A minibinder against a Bartonella immunity 63 family protein

The surface this binder covers has a varied chemistry: acidic and basic side chains lie close together on one part, while helices present a polar face and a patch of aromatic and other nonpolar groups. It belongs to an immunity 63 family protein from an unclassified Bartonella, and the binder is a helical chain of 64 residues. Nothing here has been assayed; all structures and effects on binding are a model's predictions.

Target sequence: MVEVKDKIAKIRDAVNVILIAHNLPKLYYDTVPEAPQGDGTPYLAYAGDVFTILYEERGKECGRIENLSFDEVIRFYIFESVIQFGRDYEQNNRQDGSCHSRWNWMKPTIEVMAQVSEDYGKYAYDHYIRFLRHSRLTKDEVANSWFDIPQVLLRH

Starting binder: MKLTYENVKKLSYDDLKDLYIYAKKNFFEYSGEERDVAYYVFRLYKAKKNGDKEKVKYLKKKVR

A model of the two together, with the target as the first chain:
């Protein structure tokens, strides 16, 4: 019980150090919640020398990521914060108030993660490439992208 | 319900929470104005969850 709180506190401290060092936004809530929030916000559990990230909605578990190391948990929660930055970046730079390309917030998210480290940049890139291979950018999204689109994301 | 700024502003906290959960799961299906309203749902819900009355007031006044 005390050991579990110490382990999660060390994760939170490490996440906060990185957020501060890179001038990244803090989330409105505790950066690393320790209990279910009822709204799908990922919270952290520690047992058996490994970490588990849990998703819970309306009292029901709806997902989990098991067997995570200390460093993998930190990377996950930094990514959560950087995603918020990327979405804010896109919204703040949009002229007509409509979102015309998912790449316009995904690319800044990848770039900020890469500023933290090469590993974090690759983690974010692989995450979005995997998703976009299954949910392809539309012709309109490609045409409205502010950044170069990797060739692997273009049709073919 | 039609996903509009006005409809979202009228929601009870519980209904806003339900919409937040739905919008998170379906975010990549939104396009154009619906995506903008989804961003608004995320911000408004988080502000209310945190009890940030100044942010709630700002979001209801400035975002249209």
């Amino acid at each position: 019980m005390v050991e579990v709180k110490d382990k999660i506190a060390k994760i939170r401290d490490a996440v906060n150090v990185i957020l501060i060092a890179h001038n990244l936004p803090k989330l409105y809530y505790d950066t690393v919640p320790e209990a279910p929030q009822g709204d799908g916000t990922p919270y952290l559990a520690y047992a058996g020398d490994v970490f588990t990230i849990l998703y819970e909605e309306r009292g029901k578990e709806c997902g989990r990521i098991e067997n995570l190391s200390f460093d993998e948990v930190i990377r996950f929660y930094i990514f959560e914060s950087v995603i918020q930055f990327g979405r804010d970046y896109e919204q703040n730079n949009r002229q007509d108030g409509s979102c015309h390309s998912r790449w316009n917030w995904m690319k800044p998210t990848i770039e900020v993660m890469a500023q933290v480290s090469e590993d974090y940049g690759k983690y974010a890139y692989d995450h979005y490439i995997r998703f976009l291979r299954h949910s392809r950018l539309t012709k309109d999204e490609v045409a409205n992208s502010w950044f170069d689109i990797p060739q692997v994301l273009l049709r073919h | 319900m039609k996903l509009t700024y006005e409809n979202v502003k009228k929601l009870s906290y519980d209904d806003l929470k339900d919409l937040y959960i739905y919008a998170k799961k379906n975010f990549f299906e939104y396009s154009g104005e619906e995506r903008d309203v989804a961003y608004y749902v995320f911000r408004l819900y988080k502000a209310k969850k945190n009890g940030d009355k100044e942010k709630v007031k700002y979001l209801k006044k400035k975002v249209r």

At the outset, the binder's second helix pairs D14 and D18 with target R58 and K25 with target E57, and rests F27 and F28 against target W105. Its third helix reaches from target R102 to target D39. Each variant is made from the best design so far, the incumbent, and compared with it; mutations carry forward only when the variant takes its place.

The first variant combines I to A at position 21 with F to Y at position 28, and is predicted to weaken binding. In the incumbent, I21 lies against target D39 and E57, and F28 against target W105, M106 and F131. The variant cannot be placed reliably, so neither the lost bulk nor the added hydroxyl can be singled out.

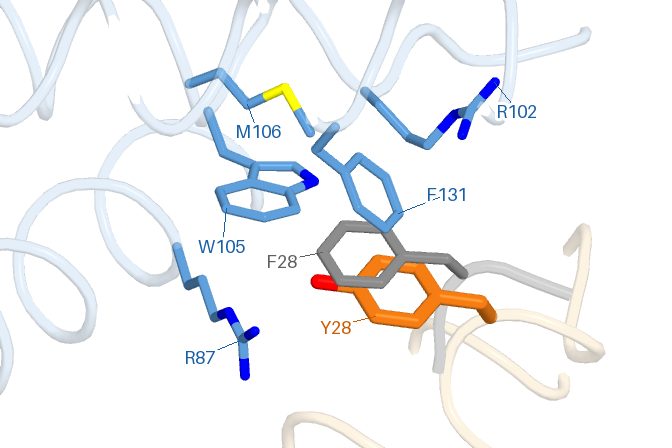
F to Y at position 28, with the old side chain gray, the new one orange, and target residues including W105, M106 and F131 blue. Throughout, dashed lines are the polar contacts of just the one model drawn; the text counts only contacts that most of the models share.

With K to G at position 17 and D to E at position 36, predicted binding is much weaker. Binder K17 originally touches target G38, D39 and R58, and binder D36 pairs with target R94. No dependable arrangement emerges for the variant. Glycine may loosen the helix, or the longer acid may fit poorly.

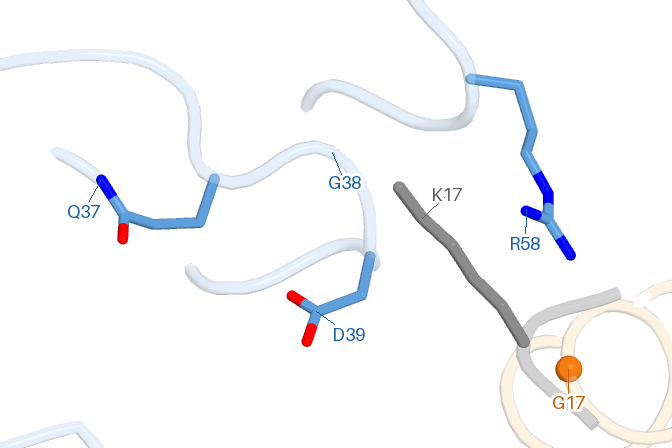
K to G at position 17, with target G38, D39 and R58.

Changing R to Y at position 35 is predicted to strengthen binding greatly, and gives a new incumbent. The arginine, on the third helix, forms a salt bridge with target E141 but also presses its positive charge close to target R102. Tyrosine instead hydrogen-bonds to target E90 and lies against H100 and W105. Relief of repulsion and the fit of a broad ring probably both help. Elsewhere, binder F28 gains a backbone hydrogen bond with target R102, and binder Y39 a hydrogen bond to target D88.

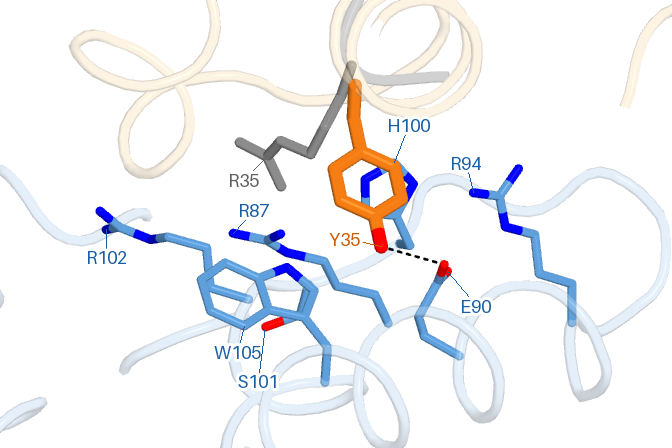
R to Y at position 35, with target E90, H100, R102 and W105.

A variant carrying Y to R at position 20 and F to E at position 28 underperforms in silico. Binder R20 trades packing on target D39 for hydrogen bonds to its backbone and to target Y28. Binder E28 keeps most of the phenylalanine's neighbours but loses target Y128. A carboxylate among nonpolar groups is probably costly, although the salt bridge from binder D14 to target R58 also disappears.

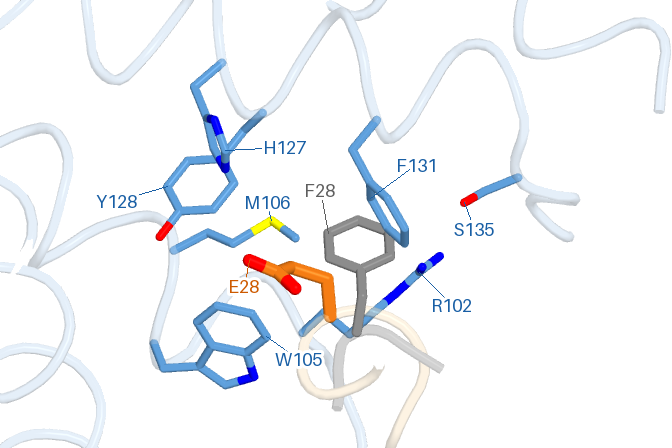
F to E at position 28, with target W105, M106, Y128 and F131.

On its own, F to L at position 28 leaves predicted binding about the same, and the incumbent stays. Leucine loses target M106 but retains W105, Y128 and F131, while binder E29 gains contact with target F131. A nonpolar side chain apparently serves here even without a ring.

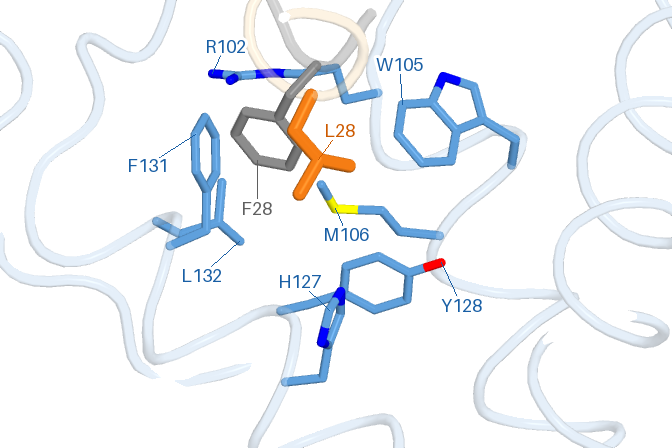
F to L at position 28, with target W105, M106, Y128 and F131.

Together, K to Q at position 24 and F to Y at position 42 score about level with the incumbent and are not kept. Binder residue 24 gives up a hydrogen bond to the backbone of target G40, while residue 42 leaves target R87 to hydrogen-bond with Q84. Binder Y35 also loses its bond to target E90, so gains and losses may cancel.

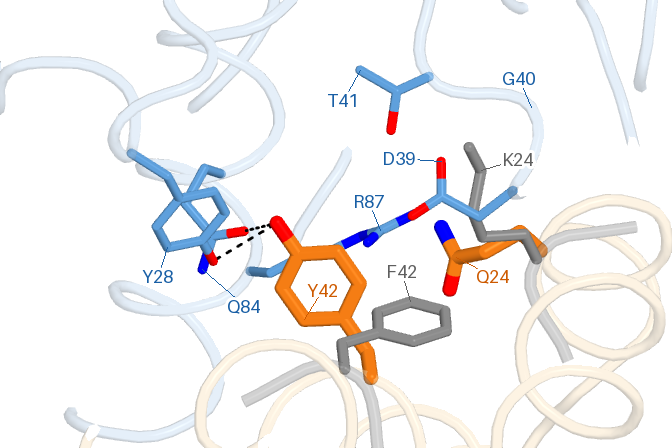
F to Y at position 42 and K to Q at position 24, with target G40, Q84 and R87.

The pairing of K to G at position 25 with K to S at position 49 is predicted to weaken binding severely. The two lysines form salt bridges with target E57 and D39, respectively, and without them the model finds no convincing placement. Losing these charge pairs is a likely cause, though glycine may also destabilize the helix.

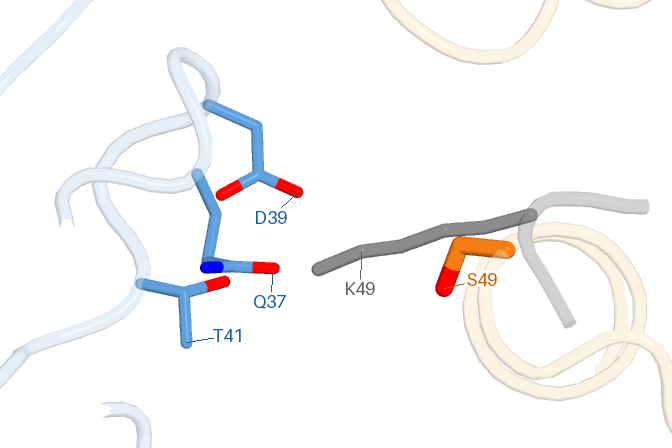
K to S at position 49, with target Q37, D39 and T41.

Combining D to Q at position 18 with K to L at position 49 gives a variant that scores far below the incumbent. Glutamine reduces the salt bridge with target R58 to a hydrogen bond and packing, and leucine leaves target D39 for Y29. Binder D14 also loses its hold on target R58. Neutral contacts seem a poor substitute for these charge pairs.

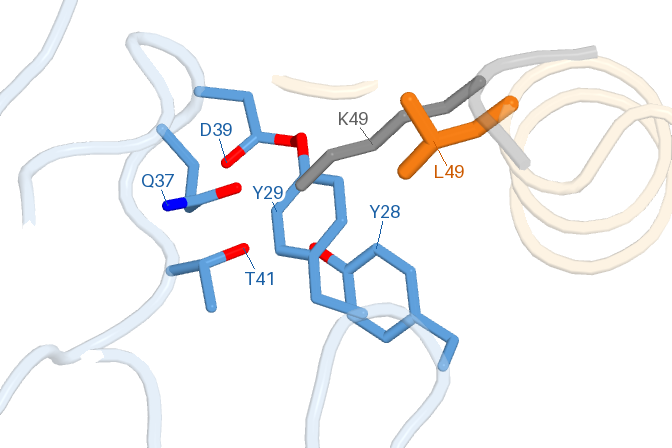
K to L at position 49, with target Y28, Y29 and D39.

Predicted binding is weaker with F to E at position 27 and F to H at position 28. Both phenylalanines touch target W105, and neither replacement does. The binder shifts, leaving its E27 against target F131 and its H28 only grazing target H134 and S135. Two polar groups probably anchor this end of the helix less well.

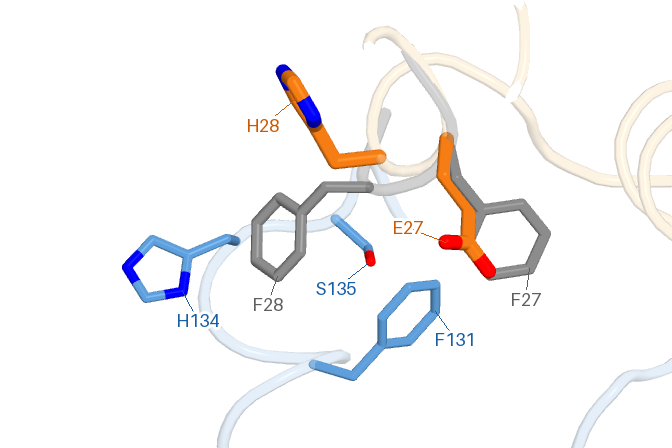
F to E at position 27 and F to H at position 28, with target F131, H134 and S135 and the old binder superimposed on the new pose.

The single mutation K to F at position 17 underperforms in silico. The ring keeps the lysine's contacts with target G38, D39 and R58, and removes a positive charge from beside that arginine. However, binder D14 loses its salt bridge and backbone hydrogen bond with target R58, which may outweigh any relief of repulsion.

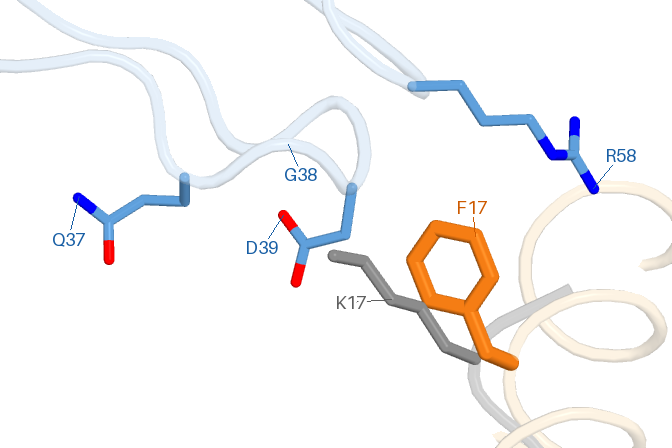
K to F at position 17, with target G38, D39 and R58.

A variant with K to W at position 17 and Y to N at position 35 scores below the incumbent. Of the lysine's partners, tryptophan retains only target D39. Asparagine hydrogen-bonds to target R87, abandoning the tyrosine's contacts with target E90, H100 and W105. The binder shifts and its D14 again parts from target R58, so either mutation could be responsible.

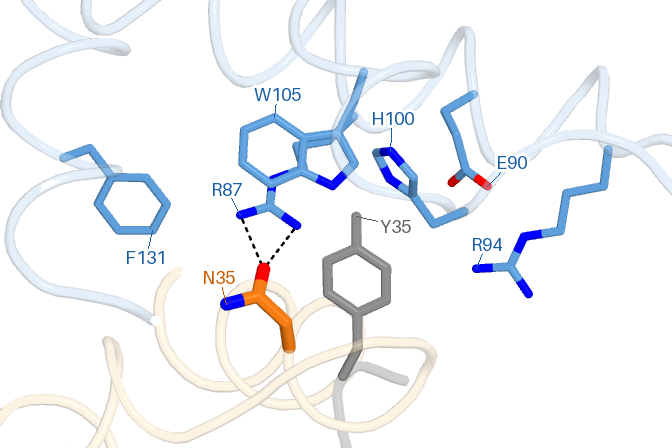
Y to N at position 35, with target R87, E90, H100 and W105.

Introducing D to H at position 14 and K to L at position 25 is predicted to weaken binding greatly. Histidine finds no lasting partner where aspartate holds target R58, and leucine merely brushes target E57, the lysine's partner. Binder I21 also slips off target E57. The loss of both salt bridges plausibly explains the result, despite a new one between binder R43 and target D88.

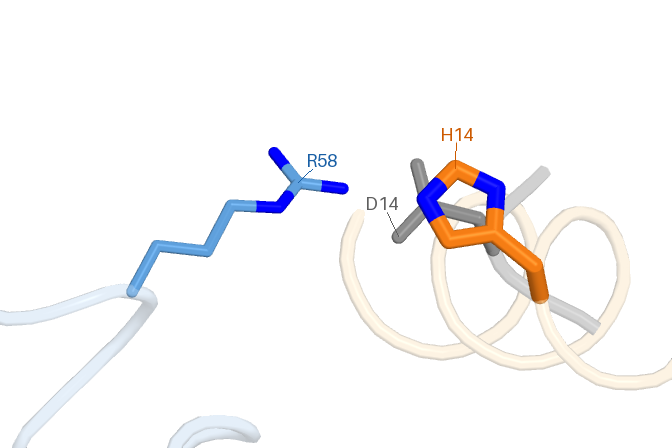
D to H at position 14, with target R58.

With F to R at position 27 and S to L at position 31, the design underperforms in silico. The phenylalanine rests on target R87 and W105, whereas arginine hardly reaches R87, perhaps because their charges repel. In a binder loop, residue 31 loses its faint contact with target H100. The binder shifts, and its F28 loses the backbone hydrogen bond with target R102.

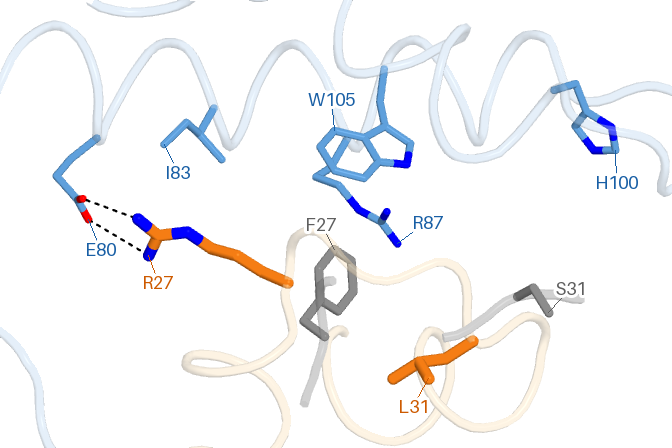
F to R at position 27 and S to L at position 31, with target R87, H100 and W105.

The mutation Y to N at position 39 outperforms the incumbent in silico and is carried forward. On the third helix, tyrosine lies against target R87 and Q91 and hydrogen-bonds to D88; asparagine bonds to R87 and still touches Q91. Binder R43 now forms a salt bridge with target D88 and a hydrogen bond with Q91. The smaller side chain may give its neighbour room to reach this polar face.

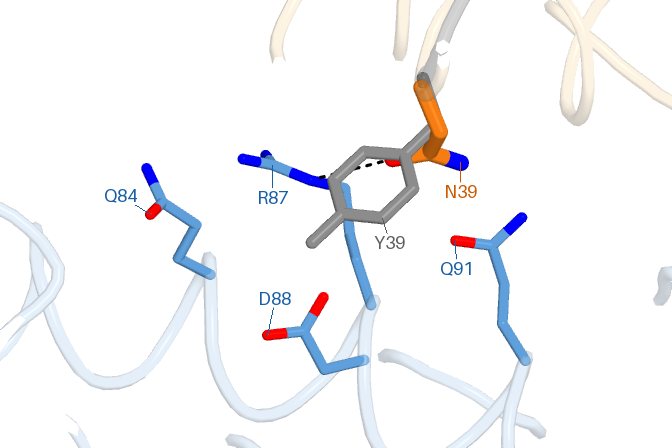
Y to N at position 39, with target R87, D88 and Q91.

Changing K to L at position 55 is predicted to weaken binding. Neither side chain, on the binder's fourth helix, makes a persistent contact with the target. Binder F28 loses contact with target R102, L132 and S135, but nothing at the mutated site explains why.

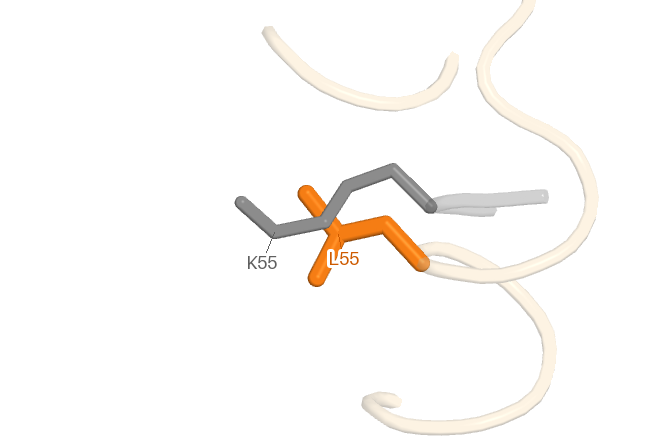
K to L at position 55, with no target residue near enough to draw.

A variant joining R to T at position 43 and K to L at position 62 scores above the incumbent and replaces it. Threonine gives up the salt bridge with target D88 but touches and hydrogen-bonds to both Q84 and Q91. Leucine, in the binder's terminal loop, settles on target Q91, where the lysine has no steady partner. The binder shifts, so that its Y5 reaches target R94 while its D14 releases target R58. A closer fit to the polar face may be the benefit, but neither mutation can be credited alone.

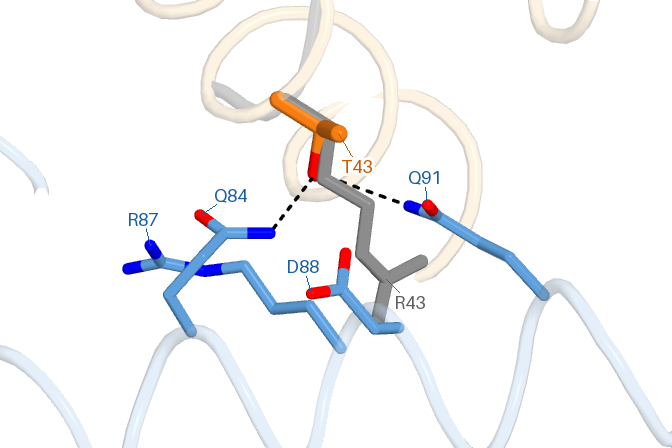
R to T at position 43, with target Q84, D88 and Q91 and the old binder superimposed on the new pose.

With Y to P at position 35, predicted binding is weaker. In the current incumbent, the tyrosine hydrogen-bonds to target R102 and lies against R102, W105 and F131. Proline loses the hydrogen bond and the F131 contact, and may also distort the helix. Binder Y30 gains contacts, but binder F27 leaves target W105 and binder F28 leaves target F131.

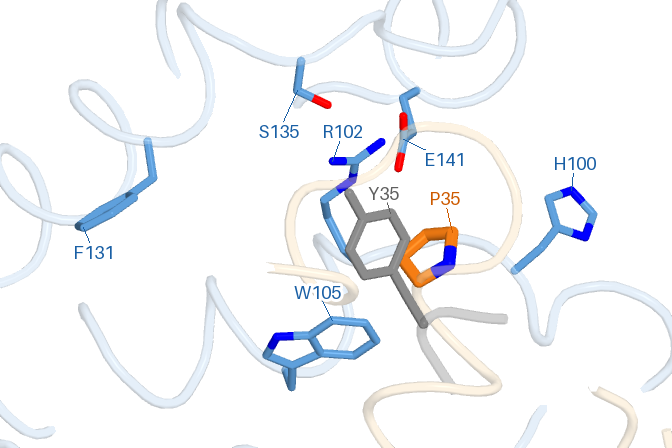
Y to P at position 35, with target R102, W105 and F131.

The best design overall carries R to Y at position 35, Y to N at position 39, R to T at position 43 and K to L at position 62. Its predicted binding is far stronger than that of the starting binder, and its interface is modelled with confidence.

Final binder: MKLTYENVKKLSYDDLKDLYIYAKKNFFEYSGEEYDVANYVFTLYKAKKNGDKEKVKYLKKLVR

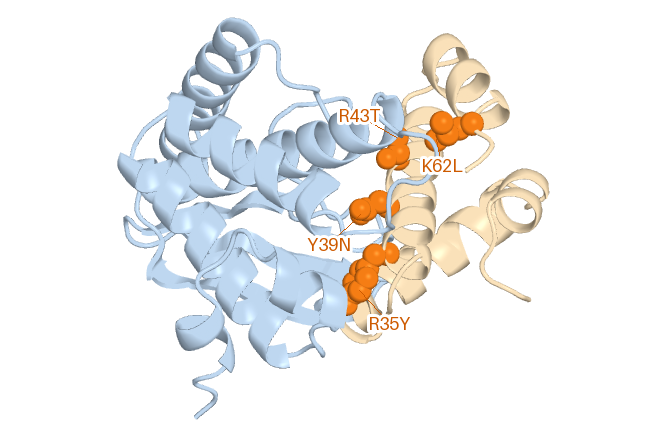
The final complex, with the target pale blue, the binder pale orange and the side chains that differ from the start as orange spheres.

The predictions favor a binder that matches each part of this surface in kind. Around target W105 and F131, they favor nonpolar side chains at binder positions 27 and 28: phenylalanine at both, with leucine tolerated at 28. Beside them, tyrosine at 35 provides the largest predicted gain and is preferred to arginine or proline. Along the polar face formed by target Q84, R87 and Q91, they favor compact hydrogen-bonding groups, namely asparagine at 39 and threonine at 43, the latter tested only together with leucine at 62.

At the charged end, the favored arrangement pairs binder D18 with target R58, binder K25 with target E57 and binder K49 with target D39. Every variant that removes one of these charges scores far below its incumbent, although each carries a second mutation. The predictions also argue against charged or polar replacements at 27 and 28, and against assuming that binder K17 and K55 are free to change because one sits near a like charge and the other at first seems idle.